# Side-chain replacements in a minibinder against a HEPN domain-containing protein

A histidine lay at the heart of the binding site on this HEPN domain-containing protein, contacted by both helices of a 64-residue minibinder. The surrounding surface was mostly helical, with a basic patch rich in arginine and a nonpolar patch of leucine and alanine.

Target sequence: MASQRTCDAVIIAGRMSKANEFFDAAGHLGDEMPNAAGDLYVDAGVAASDVICCLRLGVHSNTGNHAEAAALLKRADSGSERHLNTLLNLKNKAAYTHQHLTSAELKRMTRAAQHLVEAARLALASRG

Starting binder sequence: QSIEEILETSSSALDTPISFLADAAENAEKAKNGNGEAEEDAKDAIRDAFEMLNYFLEFLESLA

A model of the two together, with the target as the first chain:
């Protein structure tokens, strides 16, 4: 399977729509369901990263490999990479331990996802 | 891109760094009470706010 896919306007609009939907849904779940909210923040950030990569590079990661997704985002927009890493690292910690995400960890995920989603939205709204 | 769309995009883009600065202020108060993790979170939130303002400036420049 190719590690990257080419983009078109339909793919970009669809990924942006999913980023907005996942971010909003995560906010509604909040601290009552922190693991579910965190997973949705990761999904929002990955979708936003795809938008940024599409707009800046013409390709996006197939998302099967987190290190490849982060490396591609670094090429597209080096300032955004750390936010994606924040999301992915906290998801991995939660997946490999029996502990729930803390309120502070969820807030870090919220900021990282919000940053990526808004950066993608601004990039999409920009006039080239 | 309509004036209404530009204003909506700008409003959302300005609300985000304001939210990050509010997070920074909250964490700075916790840091004064001895919470070292909150100190790093406050610094991160301030950096995130500045980065978001830079993205907003890039958007505005694209309209010029």
């Amino acid at each position: 399977m190719a590690s990257q896919r080419t983009c078109d306007a339909v793919i970009i609009a669809g990924r942006m729509s999913k980023a907005n939907e996942f971010f909003d849904a995560a906010g509604h779940l909040g601290d009552e369901m922190p693991n579910a909210a965190g997973d949705l923040y990761v999904d929002a950030g990955v979708a936003a990263s795809d938008v940024i990569c599409c707009l800046r590079l013409g390709v996006h990661s197939n998302t099967g490999n987190h290190a490849e997704a982060a490396a591609l985002l670094k090429r597209a927009d080096s300032g955004s990479e750390r936010h994606l890493n924040t999301l992915l690292n906290l998801k991995n910690k939660a997946a490999y331990t029996h502990q729930h995400l803390t309120s502070a960890e969820l807030k870090r995920m919220t900021r990282a996802a919000q940053h990526l989603v808004e950066a993608a939205r601004l990039a999409l709204a920009s006039r080239g | 891109q309509s004036i209404e769309e530009i204003l909506e995009t700008s409003s959302s883009a300005l609300d985000t760094p304001i939210s990050f600065l509010a997070d920074a202020a909250e964490n700075a108060e916790k840091a004064k009470n001895g919470n070292g993790e909150a100190e790093e979170d406050a610094k991160d939130a301030i950096r995130d706010a500045f980065e978001m303002l830079n993205y907003f400036l890039e958007f505005l420049e694209s309209l010029a």

In the starting complex, binder residues Phe20, Asp48, Glu51, Met52 and Tyr55 surrounded that histidine, His115. Binder carboxylates paired with the target's Arg82, Lys107, Arg108 and Arg111, while binder Phe59 rested on target Leu122 and Ala125. All structures and effects on binding were computed, not measured. Each variant was compared with the parent, meaning the best design up to that point.

## Met52Pro

Met52Pro, in binder helix 2, was predicted to weaken binding greatly. Methionine had lain against target His115 and Glu118, whereas the proline variant could not be placed on the target with confidence. Proline lacks the amide hydrogen needed for helical hydrogen bonding, so it probably disturbed the helix as well as removing a central contact.

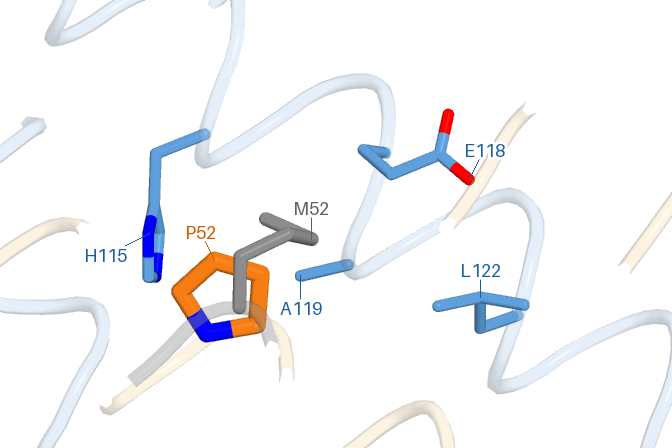
Met52Pro near target His115, Glu118, Ala119 and Leu122, with the old side chain in gray, the new one in orange and target residues in blue. Throughout, dashed lines are the polar contacts of just the one model drawn; the discussion ignores those that don't recur across predictions.

## Phe20Asn

By the score, Phe20Asn in helix 1 was far inferior to the parent. The ring had spanned target Arg111, Gln114 and His115, but asparagine reached only Arg111. Binder Asp48 and Glu51 also each lost an interaction with His115, and binder Asp41 no longer packed against target Arg108. A small polar amide apparently could not stand in for the broad aromatic face.

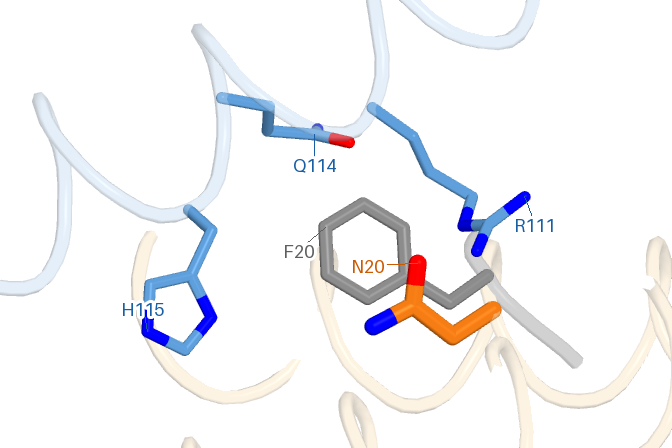
Phe20Asn beside target Arg111, Gln114 and His115.

## Ser62Asp

Predicted binding weakened with Ser62Asp, near the end of helix 2. Both side chains touched target Ser126, although the variant lost the packing of binder Asp48 against target His115. A carboxylate is costly to desolvate and is disfavored at a helix C-terminus, but the local contacts did not establish a cause.

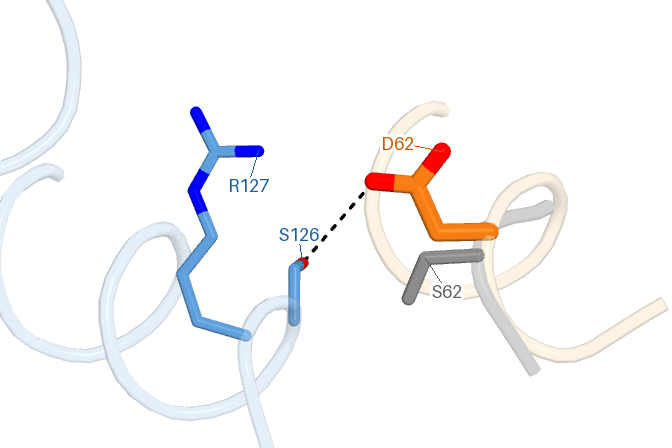
Ser62Asp with target Ser126 and Arg127.

## Phe59His

The helix 2 replacement Phe59His was predicted to weaken binding sharply. Histidine kept the contacts with target Leu122 and Ala125 and added a hydrogen bond to Ser126, while the salt bridge from binder Glu58 to target Arg56 disappeared. This nonpolar patch seemed to prefer a hydrophobic ring, even when a polar one offered an extra bond.

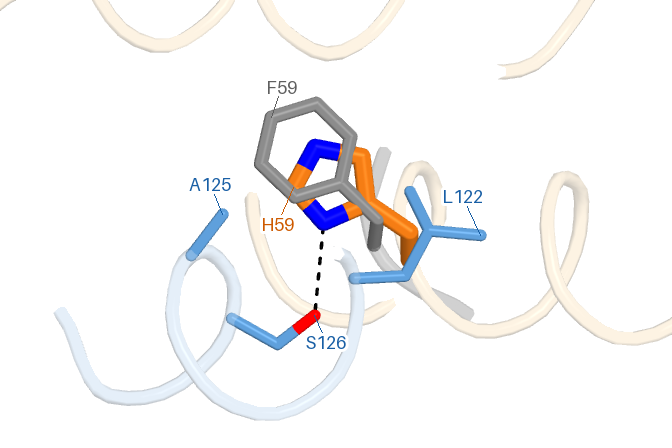
Phe59His next to target Leu122, Ala125 and Ser126.

## Leu63Tyr

Leu63Tyr, at the tip of helix 2, left predicted binding essentially unchanged. Leucine had made no lasting contact, whereas tyrosine hydrogen-bonded to the backbone of target Ala125 and lay against Ser126 and Arg127. These peripheral gains may have been minor, or offset by the lost hydrogen bond between binder Ser12 and target Glu118. The replacement was not kept.

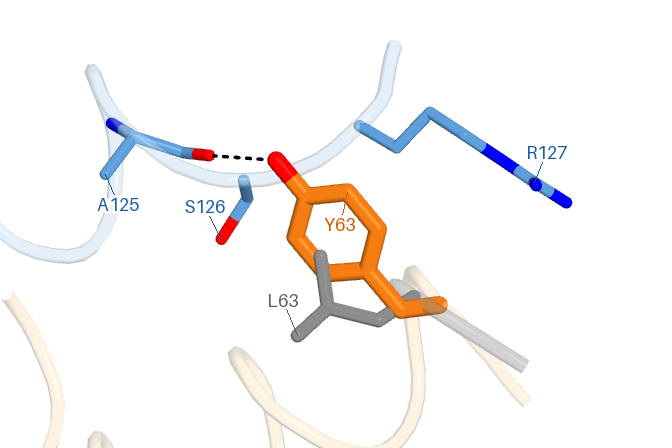
Leu63Tyr alongside target Ala125, Ser126 and Arg127.

## Ala13Leu

The Ala13Leu variant was markedly inferior by the score. In helix 1, alanine had sat against target Leu122, with its backbone hydrogen-bonded to target Glu118. Leucine only grazed those residues, and binder Phe20, Asp48 and Glu51 each lost an interaction with target His115, although binder Tyr55 gained contacts. The larger side chain probably kept the helix from seating closely.

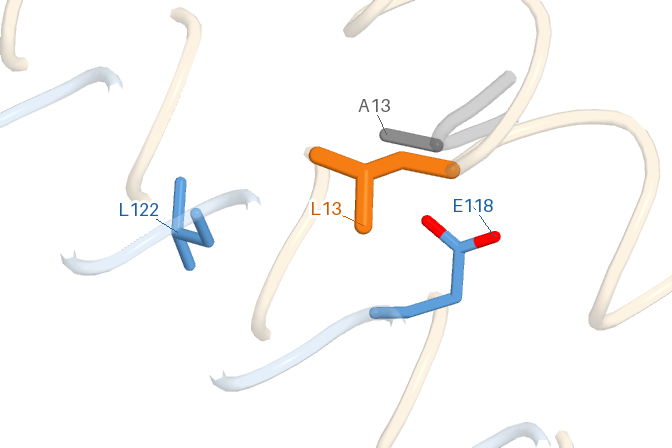
Ala13Leu with target Glu118 and Leu122.

## Phe20Thr

Phe20Thr was predicted to weaken binding substantially. Threonine held none of the ring's contacts with target Arg111, Gln114 and His115, and helix 2 lost packing against target Arg108 and Arg111. Together with the asparagine variant, this suggested that a large hydrophobic group at binder position 20 helped to position both helices.

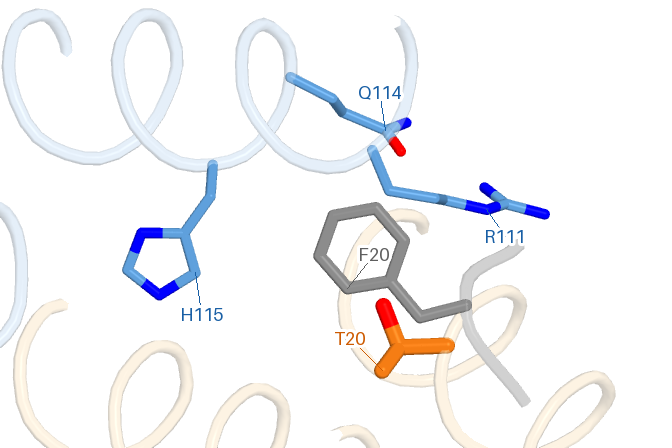
Phe20Thr near target Arg111, Gln114 and His115.

## Thr9Phe

Thr9Phe, in helix 1, was inferior to the parent by the score. Threonine had only brushed the target, while phenylalanine packed against its Arg121, Leu122 and Ala125. However, binder Ser12 lost its hydrogen bond to target Glu118, and binder Ala13 lost contact with Leu122. As at position 13, added bulk appeared to disrupt an existing close fit.

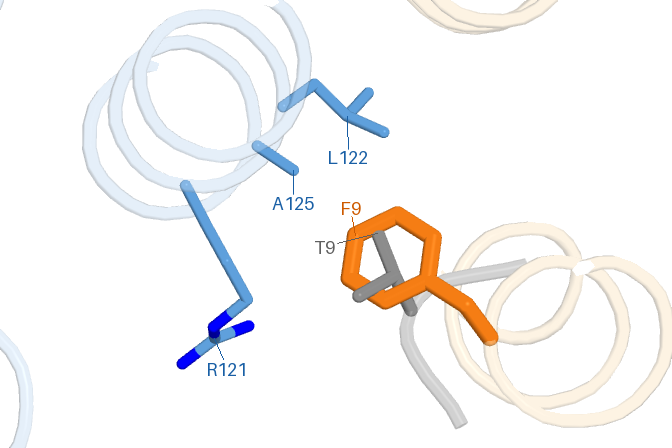
Thr9Phe beside target Arg121, Leu122 and Ala125.

## Asp48Ser

Asp48Ser, in helix 2, was predicted to strengthen binding, and this variant became the parent. Aspartate had formed salt bridges with target Arg82 and Arg111 and leaned on His115. Serine hydrogen-bonded to that histidine, while binder Glu51 ceased to do so. Binder Asp44, one turn away, took over both salt bridges. The likely benefit was that a compact neutral group now met the histidine while the arginines still had an acidic partner.

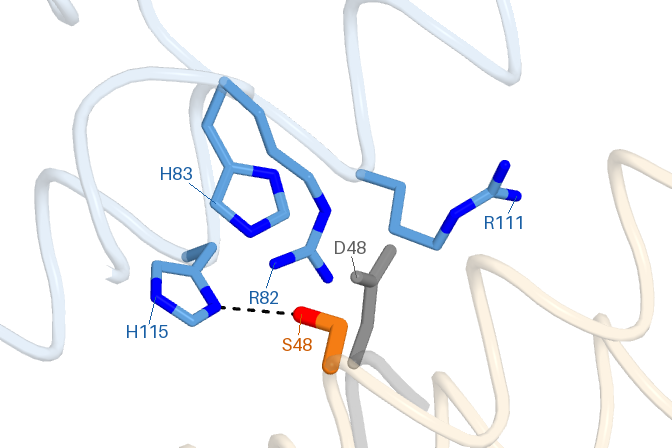
Asp48Ser among target Arg82, His83, Arg111 and His115.

## Ser62Thr

Ser62Thr scored about level with the new parent and was not retained. Threonine touched target Ser126 just as serine had, suggesting that this edge position accepted either small hydroxyl side chain.

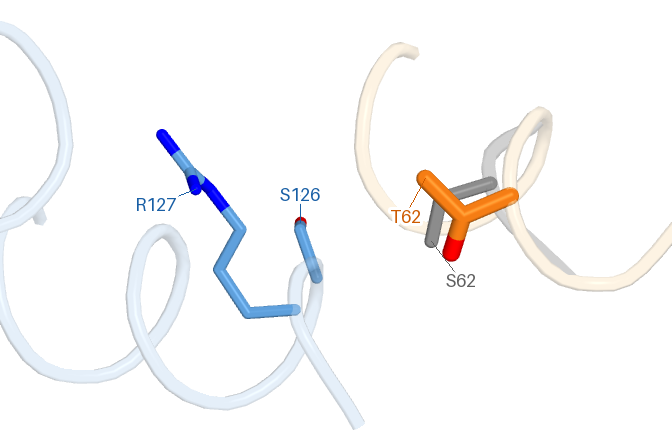
Ser62Thr next to target Ser126 and Arg127.

## Glu8Arg

No appreciable change in predicted binding followed Glu8Arg in helix 1, and the parent stayed as it was. Neither side chain engaged the target consistently, which probably explained why reversing the charge mattered so little.

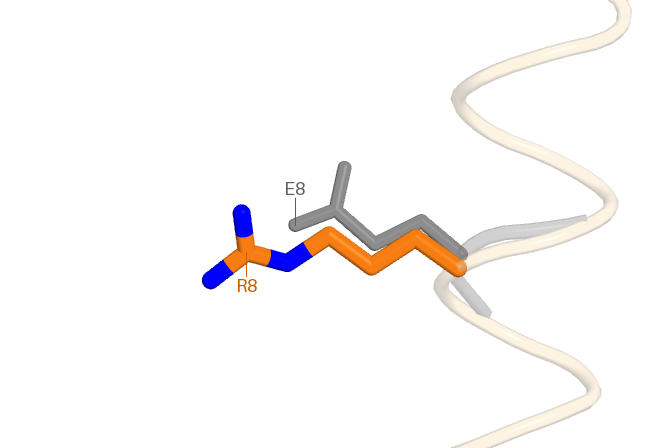
Glu8Arg, with no target residue near enough to be drawn.

## Glu37Arg

The Glu37Arg variant was comparable to the parent by the score and was not carried forward. Glutamate, on helix 2, had formed a salt bridge with target Arg108. Arginine instead lay against that residue, bringing like charges together. The salt bridge therefore seemed dispensable, perhaps because binder Asp41 could also pair with Arg108.

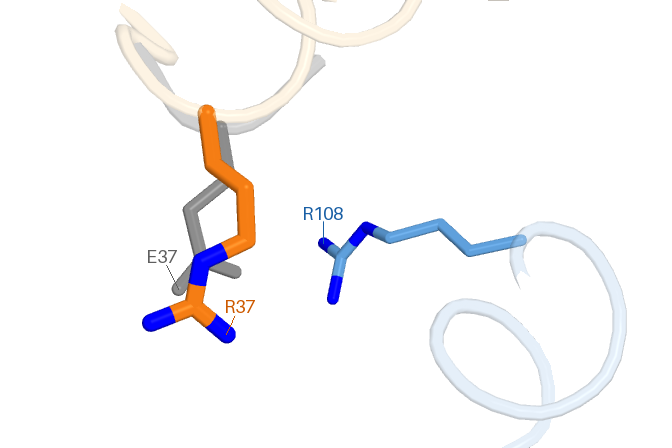
Glu37Arg beside target Arg108.

## Glu51Asp

Glu51Asp, in helix 2, had little effect on predicted binding, so glutamate was retained. The shorter side chain still touched target His115 but gave up a salt bridge to Arg82 and a hydrogen bond to His83. Binder Ser48 formed hydrogen bonds to both of those target residues, which may have compensated.

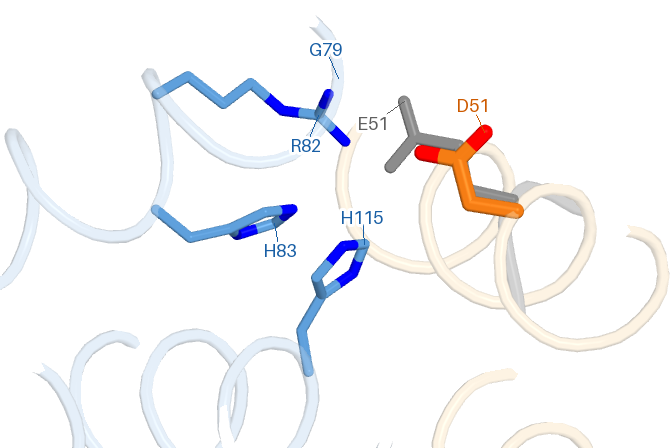
Glu51Asp with target Gly79, Arg82, His83 and His115.

## Ser48Leu

A large weakening of binding was predicted for Ser48Leu. Leucine exchanged serine's hydrogen bond to target His115 for packing against His83, Arg111 and His115. Binder Glu51 regained its hydrogen bond to His115, but binder Ala45 lost contact with Arg111. Of the residues examined here, serine appeared to suit this polar part of the target best because it was both small and uncharged and could still hydrogen-bond.

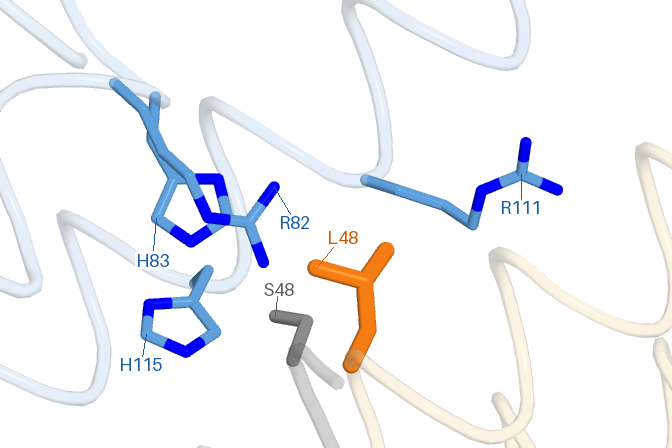
Ser48Leu among target Arg82, His83, Arg111 and His115.

## Glu51His

The score placed Glu51His as inferior to the parent. Histidine hydrogen-bonded to target Asp77 and His115 and contacted Gly79 and Ser80, but lacked glutamate's links to Arg82 and His83. Binder Ser48 switched from His115 to those two residues, and binder Tyr55 lost its bond to Ser80 and its contact with His115. Since aspartate had shed the same glutamate links without penalty, the cost more plausibly came from the missing negative charge or the contacts lost by neighbors.

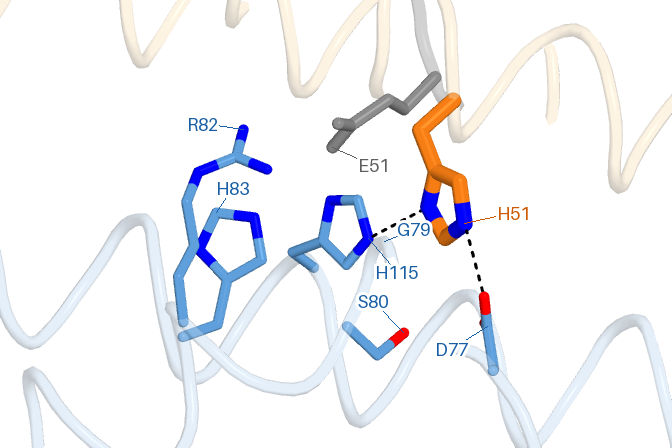
Glu51His near target Asp77, Gly79, Ser80, Arg82, His83 and His115.

## Met52Ile

Met52Ile was superior by the score and joined Asp48Ser in the parent. Like methionine, isoleucine rested against target His115 and Glu118. Binder Thr16 gained a hydrogen bond to Glu118, and binder Tyr55 shifted its packing from His115 to target Leu122. The shorter, less flexible hydrophobic side chain may have let its neighbors settle more favorably while, unlike proline, preserving the helix.

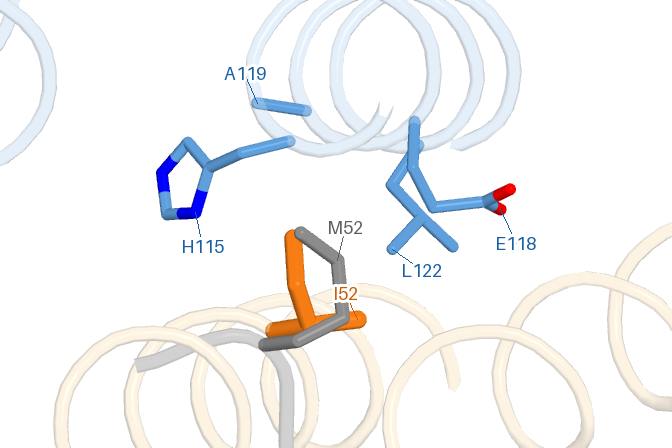
Met52Ile alongside target His115, Glu118, Ala119 and Leu122.

## Glu37Gln

Glu37Gln was predicted to leave binding much the same and was not adopted. Glutamine stayed against target Arg108 without the salt bridge, and binder Asp41 lost its pairing with target Arg111. Acidic, basic and neutral residues had thus scored alike at position 37, implying that its charge contributed little.

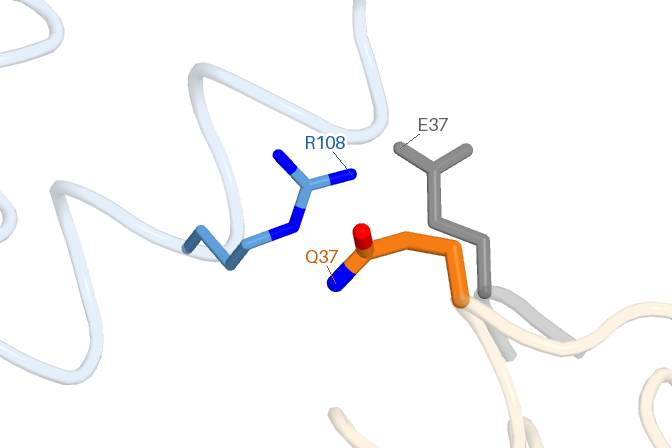
Glu37Gln next to target Arg108.

## Asp48Ser+Met52Ile

The best design overall was Asp48Ser+Met52Ile. It was far superior to the starting binder by the score, and its interface was predicted with confidence.

Final binder sequence: QSIEEILETSSSALDTPISFLADAAENAEKAKNGNGEAEEDAKDAIRSAFEILNYFLEFLESLA

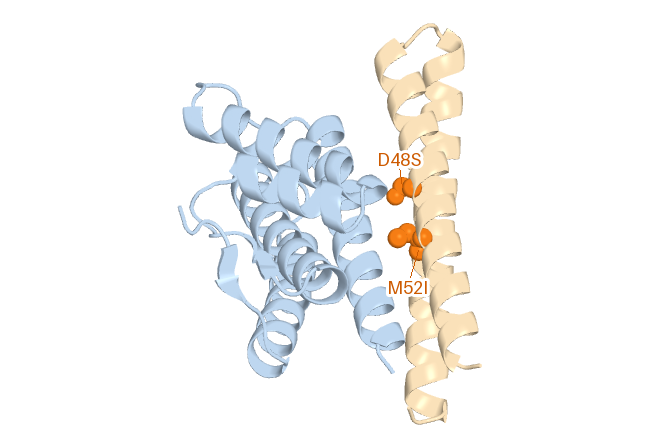
The whole final complex, with the target in pale blue, the binder in pale orange and the side chains changed by Asp48Ser+Met52Ile as orange spheres.

## What the predictions favored

The predictions favored hydrophobic binder side chains along the target helix that runs from Arg111 to Ala125: phenylalanine at positions 20 and 59, and isoleucine at 52. Beside target His115, they preferred a small neutral hydrogen-bonding residue at binder position 48, with Asp44 pairing with target Arg82 and Arg111. Either acidic residue served at binder position 51, and the original small residues at 9 and 13 fared better than larger ones.

The replacements to avoid were proline at 52, polar substitutes for either phenylalanine, bulky hydrophobic groups at 9, 13 or 48, histidine at 51 and aspartate at 62. Binder positions 8, 37 and 63 tolerated the changes tried, as did 62 with threonine. Extra contacts alone were a poor guide to predicted binding, and both gains came from compact side chains next to the target's central histidine.